The antibody Fv in these trials covered a patch of a Myxococcota thioredoxin made up of a tryptophan beside the active-site cysteines, the start of the following helix, a run of aspartates and neighbouring loops.

Target sequence: MASELVKTVTDQTFDAEVLKSDVPVLLDFTATWCGPCKALSPIVDKIAKGYAGRLKVAKLDIDDSPQTPASLQIRGVPTVILFKGGREVGRSVGLAPESKLVAMFEAHLG

Starting design: VH: QVQLQESGPGLVKPSQTLSLTCSFSGFKITYYADNFGWIRQPSGKGLEWLAHIEYEGFTDYNPSLKSRLTISKDTSKNQVSLKITSVTAADTAVYFCARAPAGDPAKIDWGQGTLVTVSS VL: DIQMTQSTSSLSASVGDRVTITCRASQDIGHRVSWYQQKPGKAVKLLIYYASRLQSGVPSRFSGSGSGTDYTLTISSLQQEDFATYFCLQTFQFSYTFGQGTKLEIK

A model of the two together, with the target as the first chain:
Amino acid sequence: MASELVKTVTDQTFDAEVLKSDVPVLLDFTATWCGPCKALSPIVDKIAKGYAGRLKVAKLDIDDSPQTPASLQIRGVPTVILFKGGREVGRSVGLAPESKLVAMFEAHLG
Amino acid sequence: QVQLQESGPGLVKPSQTLSLTCSFSGFKITYYADNFGWIRQPSGKGLEWLAHIEYEGFTDYNPSLKSRLTISKDTSKNQVSLKITSVTAADTAVYFCARAPAGDPAKIDWGQGTLVTVSS
Amino acid sequence: DIQMTQSTSSLSASVGDRVTITCRASQDIGHRVSWYQQKPGKAVKLLIYYASRLQSGVPSRFSGSGSGTDYTLTISSLQQEDFATYFCLQTFQFSYTFGQGTKLEIK
Repeated sequence: MASELVKTVTDQTFDAEVLKSDVPVLLDFTATWCGPCKALSPIVDKIAKGYAGRLKVAKLDIDDSPQTPASLQIRGVPTVILFKGGREVGRSVGLAPESKLVAMFEAHLG
Repeated sequence: QVQLQESGPGLVKPSQTLSLTCSFSGFKITYYADNFGWIRQPSGKGLEWLAHIEYEGFTDYNPSLKSRLTISKDTSKNQVSLKITSVTAADTAVYFCARAPAGDPAKIDWGQGTLVTVSS
Repeated sequence: DIQMTQSTSSLSASVGDRVTITCRASQDIGHRVSWYQQKPGKAVKLLIYYASRLQSGVPSRFSGSGSGTDYTLTISSLQQEDFATYFCLQTFQFSYTFGQGTKLEIK
């Protein structure tokens, strides 16, 4: 079961949930058919629990919501993007260990 | 522009290992987003997905055949290969290699297929 | 594994007919279904992906619909070149699985 703390974002909710968020957003671009995405999921869930209130963690399914990944030039999954203040401030392509993802976002927390 | 070409033995005896190779032209198989796989079709029957290999080297296999299948990439030869061990007459089929551009399995590029017959 | 069932193995029709081919998944696959056309001696051709999205270059007489476990391919006015075998494919999760195929024959 995916963490209840990891919100689902779609093309329709991306602006409100990600770009206009009051806290930084770690957005996991994923797909149901992606093997490495399944390996990343528990890492993203752990981050969501450990940083609740300081970091918003969300996921977007690239099949269900193809417009946002196209506009961000996503070329494959998994891809994790950090947003702060309505702008992309970091990107991790491919399966990454927790330490790499934490290093990417920790300096941006309030 | 992108072409997939299967190569195989044509005839294989029961209990032997079937080896198939897919050669690509018009792109390199090290391209980040692309996934590759193998599909077969026994005569007069439906299609069956056998295996896939992802850009980072992750593999998945059809569970009913998993113990007999190996998929691999050879980047120096720009090839993807499939091995099926301990073949029987049930493995007689047309074998297709497959490419999922940008990893999206909804949109498969298919090779022309190569017939493999398992017969004593 | 997710089973994909095409209950009709063969269907006879005439040019101009409206034809519907159905595919049922053993679980909810959230529109992750593609439809393919197979003719002897020709490359397998993608028609529809994500249940209802028409592939570039495919005639508009082809359409797809459905949700959950039930999906359909429709040919609104059958043409001579449409006599072929049609397969659904689920891509929700590996092992990706095909329906058994429906052969569309001239009546």

Every structure and outcome here was computed, and none was measured. Numbering is sequential along each chain; binder residues carry VH or VL, and unprefixed residues belong to the target.

At the start, CDR-H2 lay against G35, P36, V77, G94 and L95, while VH Y32 reached R75. CDR-H3 and CDR-L3 met at W33, and CDR-L1 and CDR-L2 faced the acidic D61, D63 and D64.

Trial 1 made VH E54->Y in CDR-H2, and the prediction was that binding went up. The glutamate had hydrogen-bonded to the G35 backbone and rested on P36. Tyrosine kept those contacts, added a hydrogen bond to the W33 backbone and lay against C34. A ring tipped with a hydroxyl plausibly suited this mix of nonpolar surface and exposed backbone. The variant became the current lead.

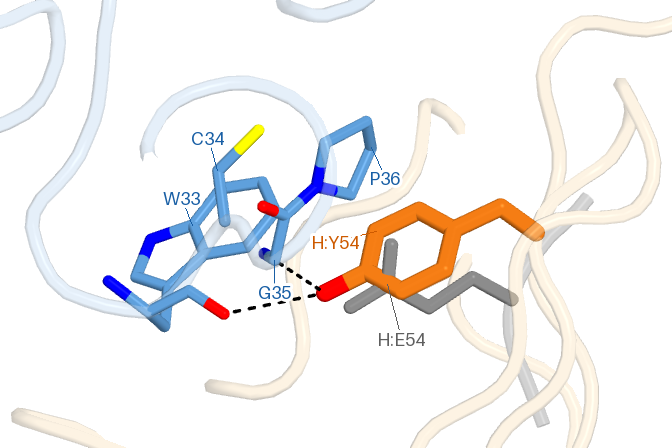
VH E54->Y beside W33, C34, G35 and P36, with the old side chain gray, the new one orange and target residues blue. These views use one predicted model apiece and draw its polar contacts as dashes; the text follows the consensus of the predictions, so the two can differ.

In trial 2, the VH G103->N variant was predicted to bind about as tightly as the current lead. This CDR-H3 glycine had only grazed W33. Asparagine leaned on R75 and formed a backbone-to-backbone hydrogen bond with it, but the new contacts brought no clear benefit, and the edit was dropped.

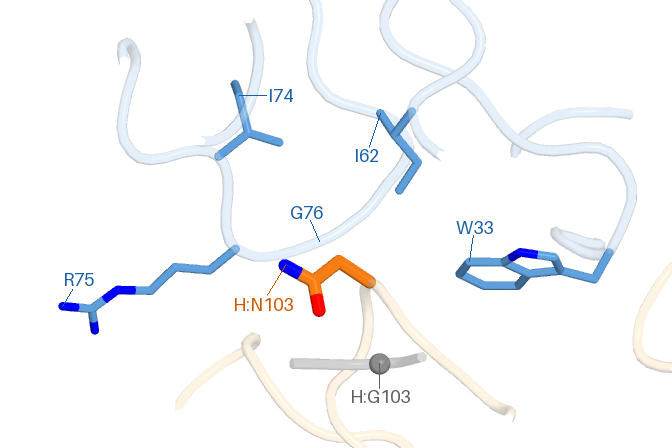
VH G103->N near W33 and R75, with the old binder laid onto the new pose.

For VH G103->S, trial 3, modelled binding persisted essentially unchanged. The same backbone bond to R75 appeared, and VH Y32 reached V93. Such a bond may do little more than replace one made to water. The current lead kept its glycine.

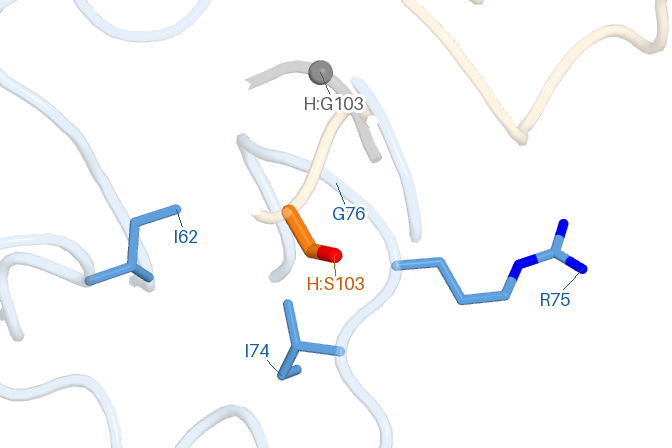
VH G103->S near I62, I74, R75 and G76, with the old binder laid onto the new pose.

Trial 4 paired VH G103->L with VL G30->R, and the predicted complex strengthened. Leucine settled against I62, I74, R75 and G76, a partly hydrophobic patch that glycine had left uncovered. In CDR-L1, arginine gave a previously idle position a salt bridge to D64, and VL R32 gained one to D63. Both edits made chemical sense, but neither was tested alone. Both were carried forward.

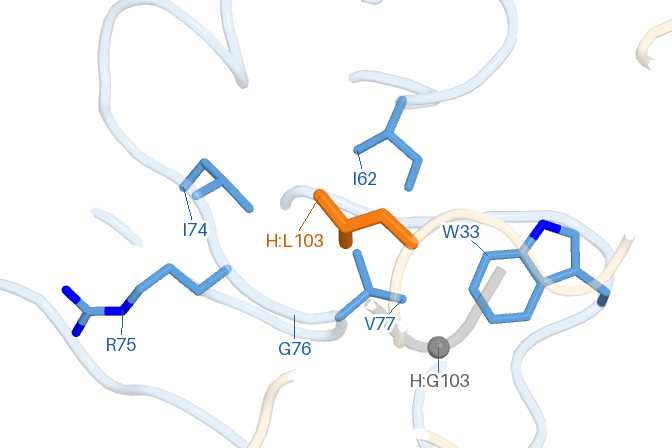
VH G103->L among I62, I74, R75 and G76, with the old binder laid onto the new pose.

Trial 5 combined VH Y31->W, VH Y32->H, VH E56->V and VL R32->Y, and the computed call was that binding went sharply down. VL R32 had formed salt bridges with D61, D63 and D64; tyrosine offered only packing on W33 and D63 and a hydrogen bond to D63. VL Y50 also lost its bond to D64. The edited VH positions made little or no contact before or after, so lost charge pairing was the likeliest cause, though it was not isolated. The set was discarded.

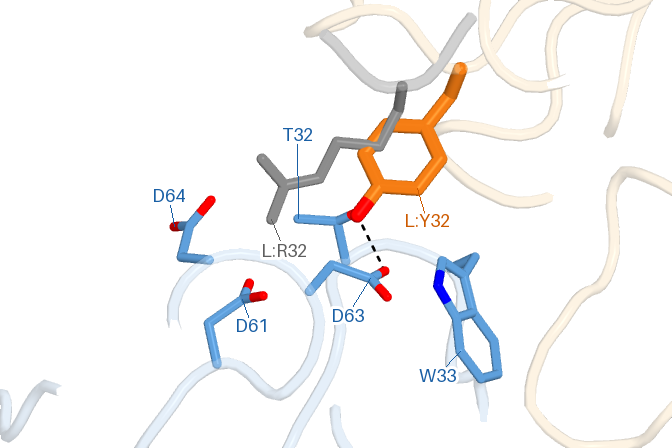
VL R32->Y beside W33, D61, D63 and D64.

In trial 6, the VL Y96->W variant was predicted to bind less tightly than the current lead. The CDR-L3 tyrosine had rested on W33, whereas tryptophan found no stable contact. The bond from VH Y54 to W33 and the bridge from VL R32 to D63 also disappeared, suggesting that the larger ring fitted poorly. Tyrosine stayed.

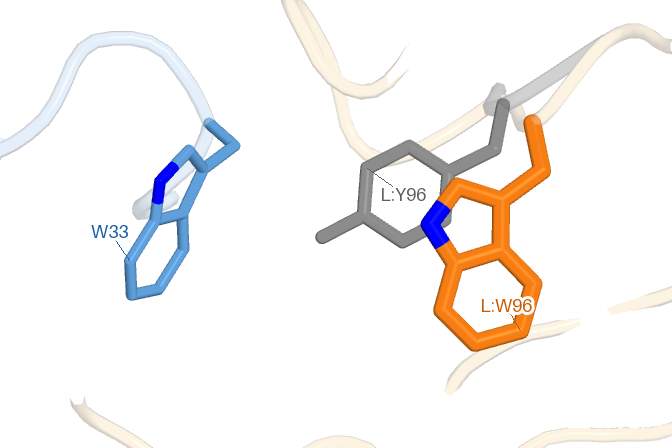
VL Y96->W and the target's W33.

For trial 7, with VH Y54->N, VH F58->M, VH A102->G and VL T91->H, modelled binding deteriorated greatly. Asparagine merely brushed P36, giving up the tyrosine's backbone bonds and broad packing. Methionine kept the phenylalanine's contact with P36 but lost G35, and the other positions remained marginal. Stripping aromatic cover from the active site probably did much of the damage, and none of the edits was kept.

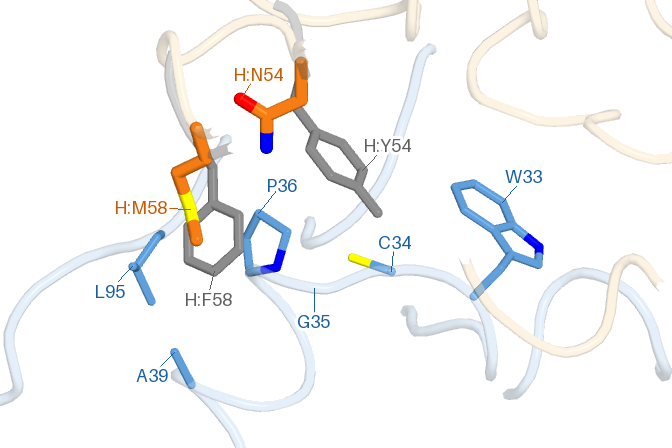
VH Y54->N and VH F58->M near W33, C34, G35 and P36.

With VH P105->H in trial 8, the predicted complex stayed about as strong as before. Histidine lay on W33 as proline had, while VH L103 slipped off R75 and G76 and VL R32 lost D63. The contacts did not explain why those losses cost so little. The current lead stood.

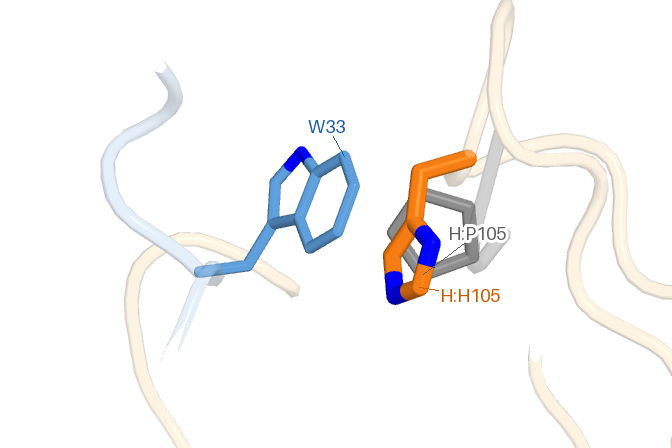
VH P105->H next to W33.

Trial 9 made VH T30->S and VH A102->I, and the prediction was that binding went down. VH position 30 had no lasting contact either way. Isoleucine pressed on W33, G76 and V77 where alanine had hardly touched the target, but VH L103 lost R75 and G76, and VL R32 lost D63. Those same losses had been tolerated in trial 8, so the cause remained unclear. Both edits were dropped.

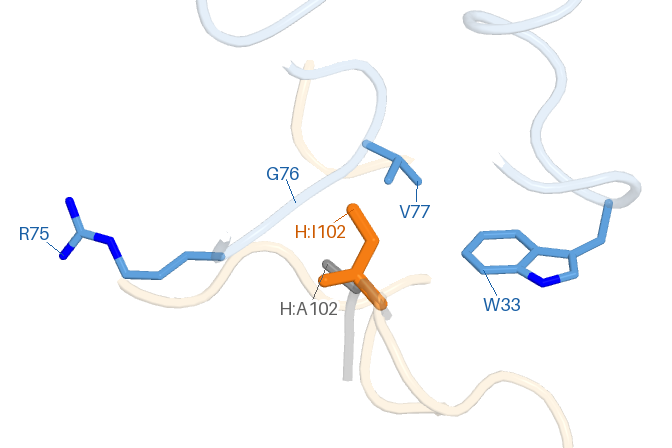
VH A102->I beside W33, R75, G76 and V77.

In trial 10, the variant carrying VH A33->E, VH P105->H, VL V33->L and VL T91->H was predicted to bind more tightly than the current lead. Glutamate reached R75, which alanine had not, placing an acid against a basic residue. VL H91 turned a glancing contact with W33 into packing, VH H105 stayed on W33, and VL Y96 gained a hydrogen bond to its backbone. VL position 33 remained out of contact.

Closer enclosure of W33 may have helped, but no single edit could be credited: VH P105->H had been neutral alone, and VL T91->H had been part of the losing set in trial 7. All four entered the current lead.

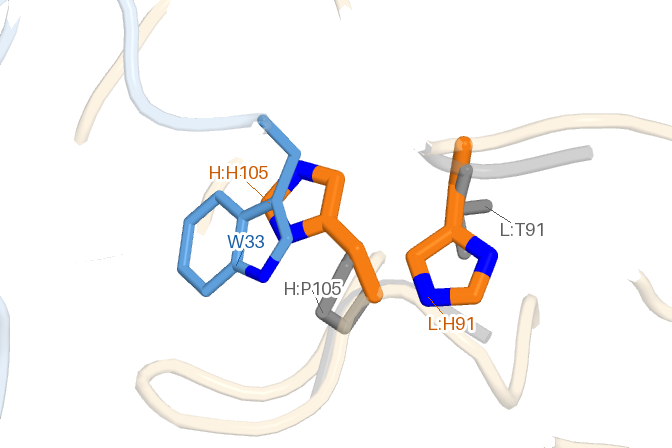
VL T91->H and VH P105->H around W33.

For VH E56->F, trial 11, computed binding deteriorated. Glutamate had rested on P36, and phenylalanine extended that contact to P78 and G94. However, VH Y54 stopped packing on G35 and VH F58 left A39. The ring seemed to gain its place at the expense of its CDR-H2 neighbours, and it was rejected.

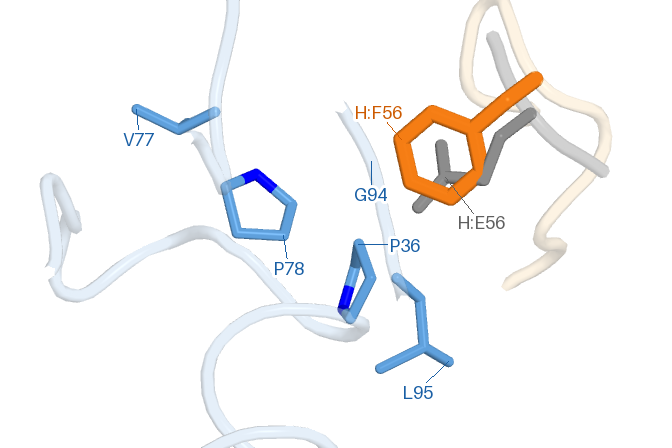
VH E56->F near P36, P78 and G94.

Trial 12 brought VH Y54->M, VH Y55->H, VH E56->L and VH L103->W, and the modelled complex weakened. Methionine preserved much of the tyrosine's packing but lost its hydrogen bonds. Histidine traded V93 for G76 and a bond to the V77 backbone, leucine left P36, and tryptophan gave up G76 while reaching P69 and bonding to the I74 backbone. Meanwhile, VL H91 lost its packing on W33 and VL Y96 its bond there. Losses around the active site apparently outweighed the gains, and the edits were set aside.

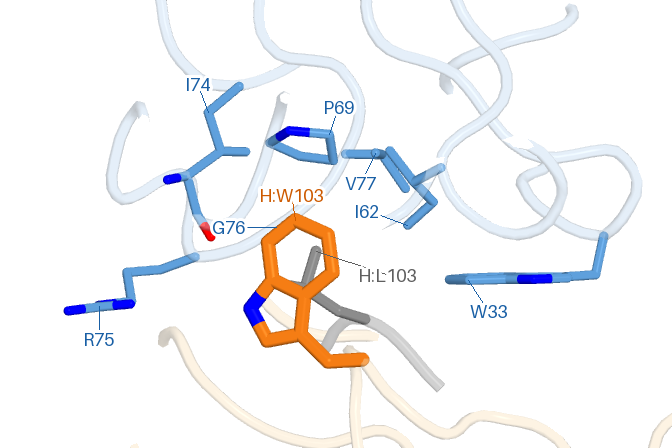
VH L103->W among I62, P69, I74 and R75.

Trial 13 made VH F58->Y, and the computed call was that binding stayed about flat. Either ring covered G35, P36, A39 and L95, and the added hydroxyl found no hydrogen-bond partner on the target. Phenylalanine remained.

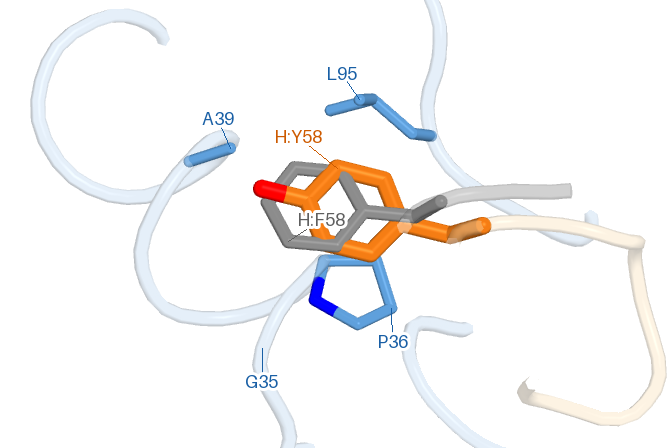
VH F58->Y beside G35, P36, A39 and L95.

In trial 14, the variant with VL R32->M, VL H91->L, VL Q93->I and VL Y96->V was predicted to bind far less tightly than the current lead. Methionine touched D63 but could not replace the salt bridges to D61 and D64. Leucine only skimmed W33, valine lost it altogether, and VL position 93 stayed peripheral. Nonpolar side chains had thus removed both charge pairing and aromatic contact, and either loss could have mattered. None was retained.

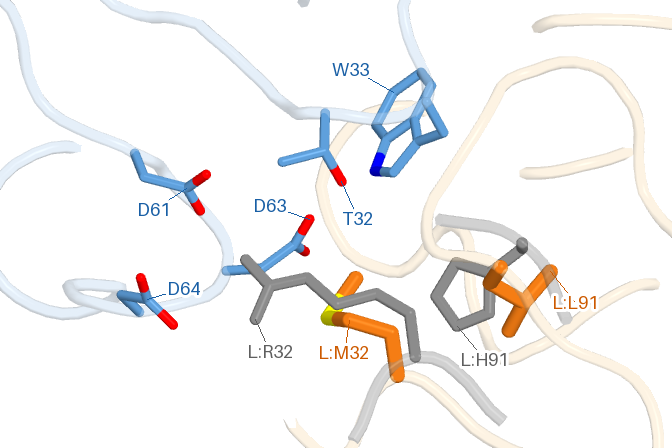
VL R32->M and VL H91->L near W33, D61, D63 and D64.

For trial 15, with VH A102->I and VL S95->P, predicted binding persisted at about the same level. Isoleucine firmed up alanine's faint contacts with R75 and G76, while VH L103 shifted from I74 towards P69 and A70. VH E56 lost P36 and VH F58 lost A39. VL position 95 engaged nothing before or after. Gains and losses seemed to cancel, and the current lead was unchanged.

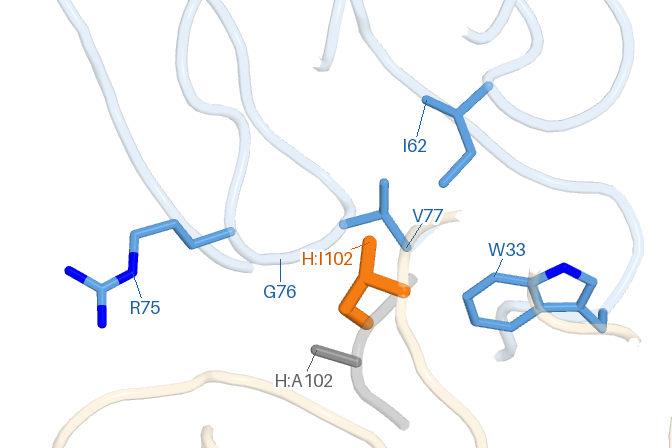
VH A102->I near W33, I62, R75, G76 and V77.

Owing to VH E56->Y in trial 16, the modelled complex weakened markedly. Tyrosine left P36 to lie on V77, P78 and G94 and bond to the V77 backbone. As with phenylalanine, VH Y54 lost its packing on G35 and VH F58 lost A39; this time the bond from VH Y54 to W33 broke too. A large ring here again appeared to disturb its neighbours, and glutamate stayed.

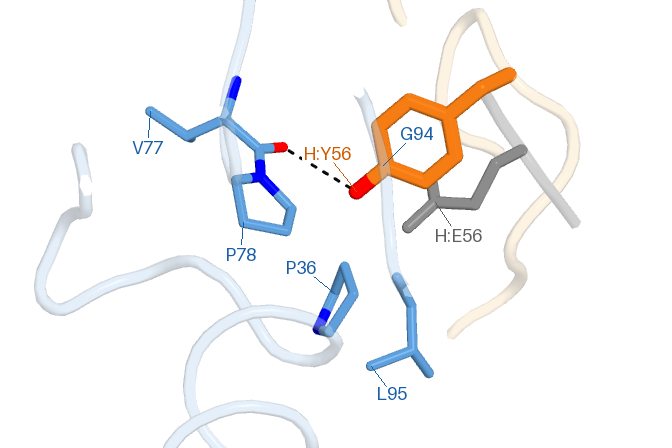
VH E56->Y near P36, V77, P78 and G94.

The best design overall came from trial 10. It carried VH A33->E, VH E54->Y, VH G103->L, VH P105->H, VL G30->R, VL V33->L and VL T91->H, and was predicted to bind far better than the start, with a confidently modelled interface.

Final design: VH: QVQLQESGPGLVKPSQTLSLTCSFSGFKITYYEDNFGWIRQPSGKGLEWLAHIYYEGFTDYNPSLKSRLTISKDTSKNQVSLKITSVTAADTAVYFCARAPALDHAKIDWGQGTLVTVSS VL: DIQMTQSTSSLSASVGDRVTITCRASQDIRHRLSWYQQKPGKAVKLLIYYASRLQSGVPSRFSGSGSGTDYTLTISSLQQEDFATYFCLQHFQFSYTFGQGTKLEIK

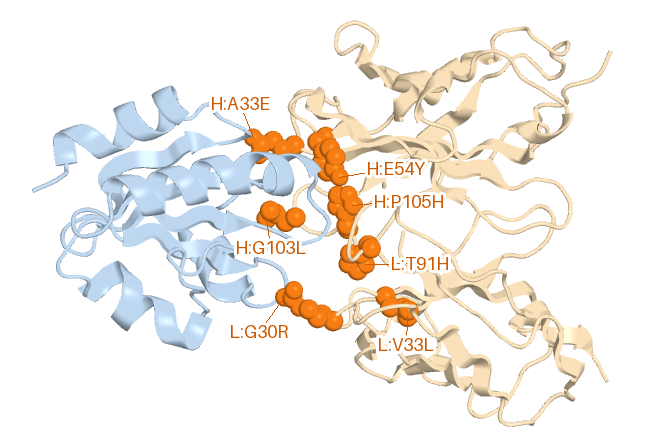
The whole final complex, with the target pale blue, the binder pale orange and side chains that differ from the start as orange spheres.

Against this target, the predictions favored aromatic cover over the active site. Tyrosine at VH 54, combining packing with bonds to the target backbone, was the only gain traced to a single edit, while VH 58 accepted phenylalanine or tyrosine. Around T32 and W33, the preferred design placed VL H91, VL F92 and VL Y96, and either proline or histidine served at VH 105. It also set leucine at VH 103 against I62 and I74, VH Y55 on V77 and V93, and VH E33 beside R75, with arginines at VL 30 and VL 32 facing the aspartates.

The predictions disfavored large rings at VH 56, tryptophan at VL 96, and combinations that removed VH Y54 or VL R32. Extra contacts alone were a poor guide, especially when they came at the cost of the hold on W33 through P36.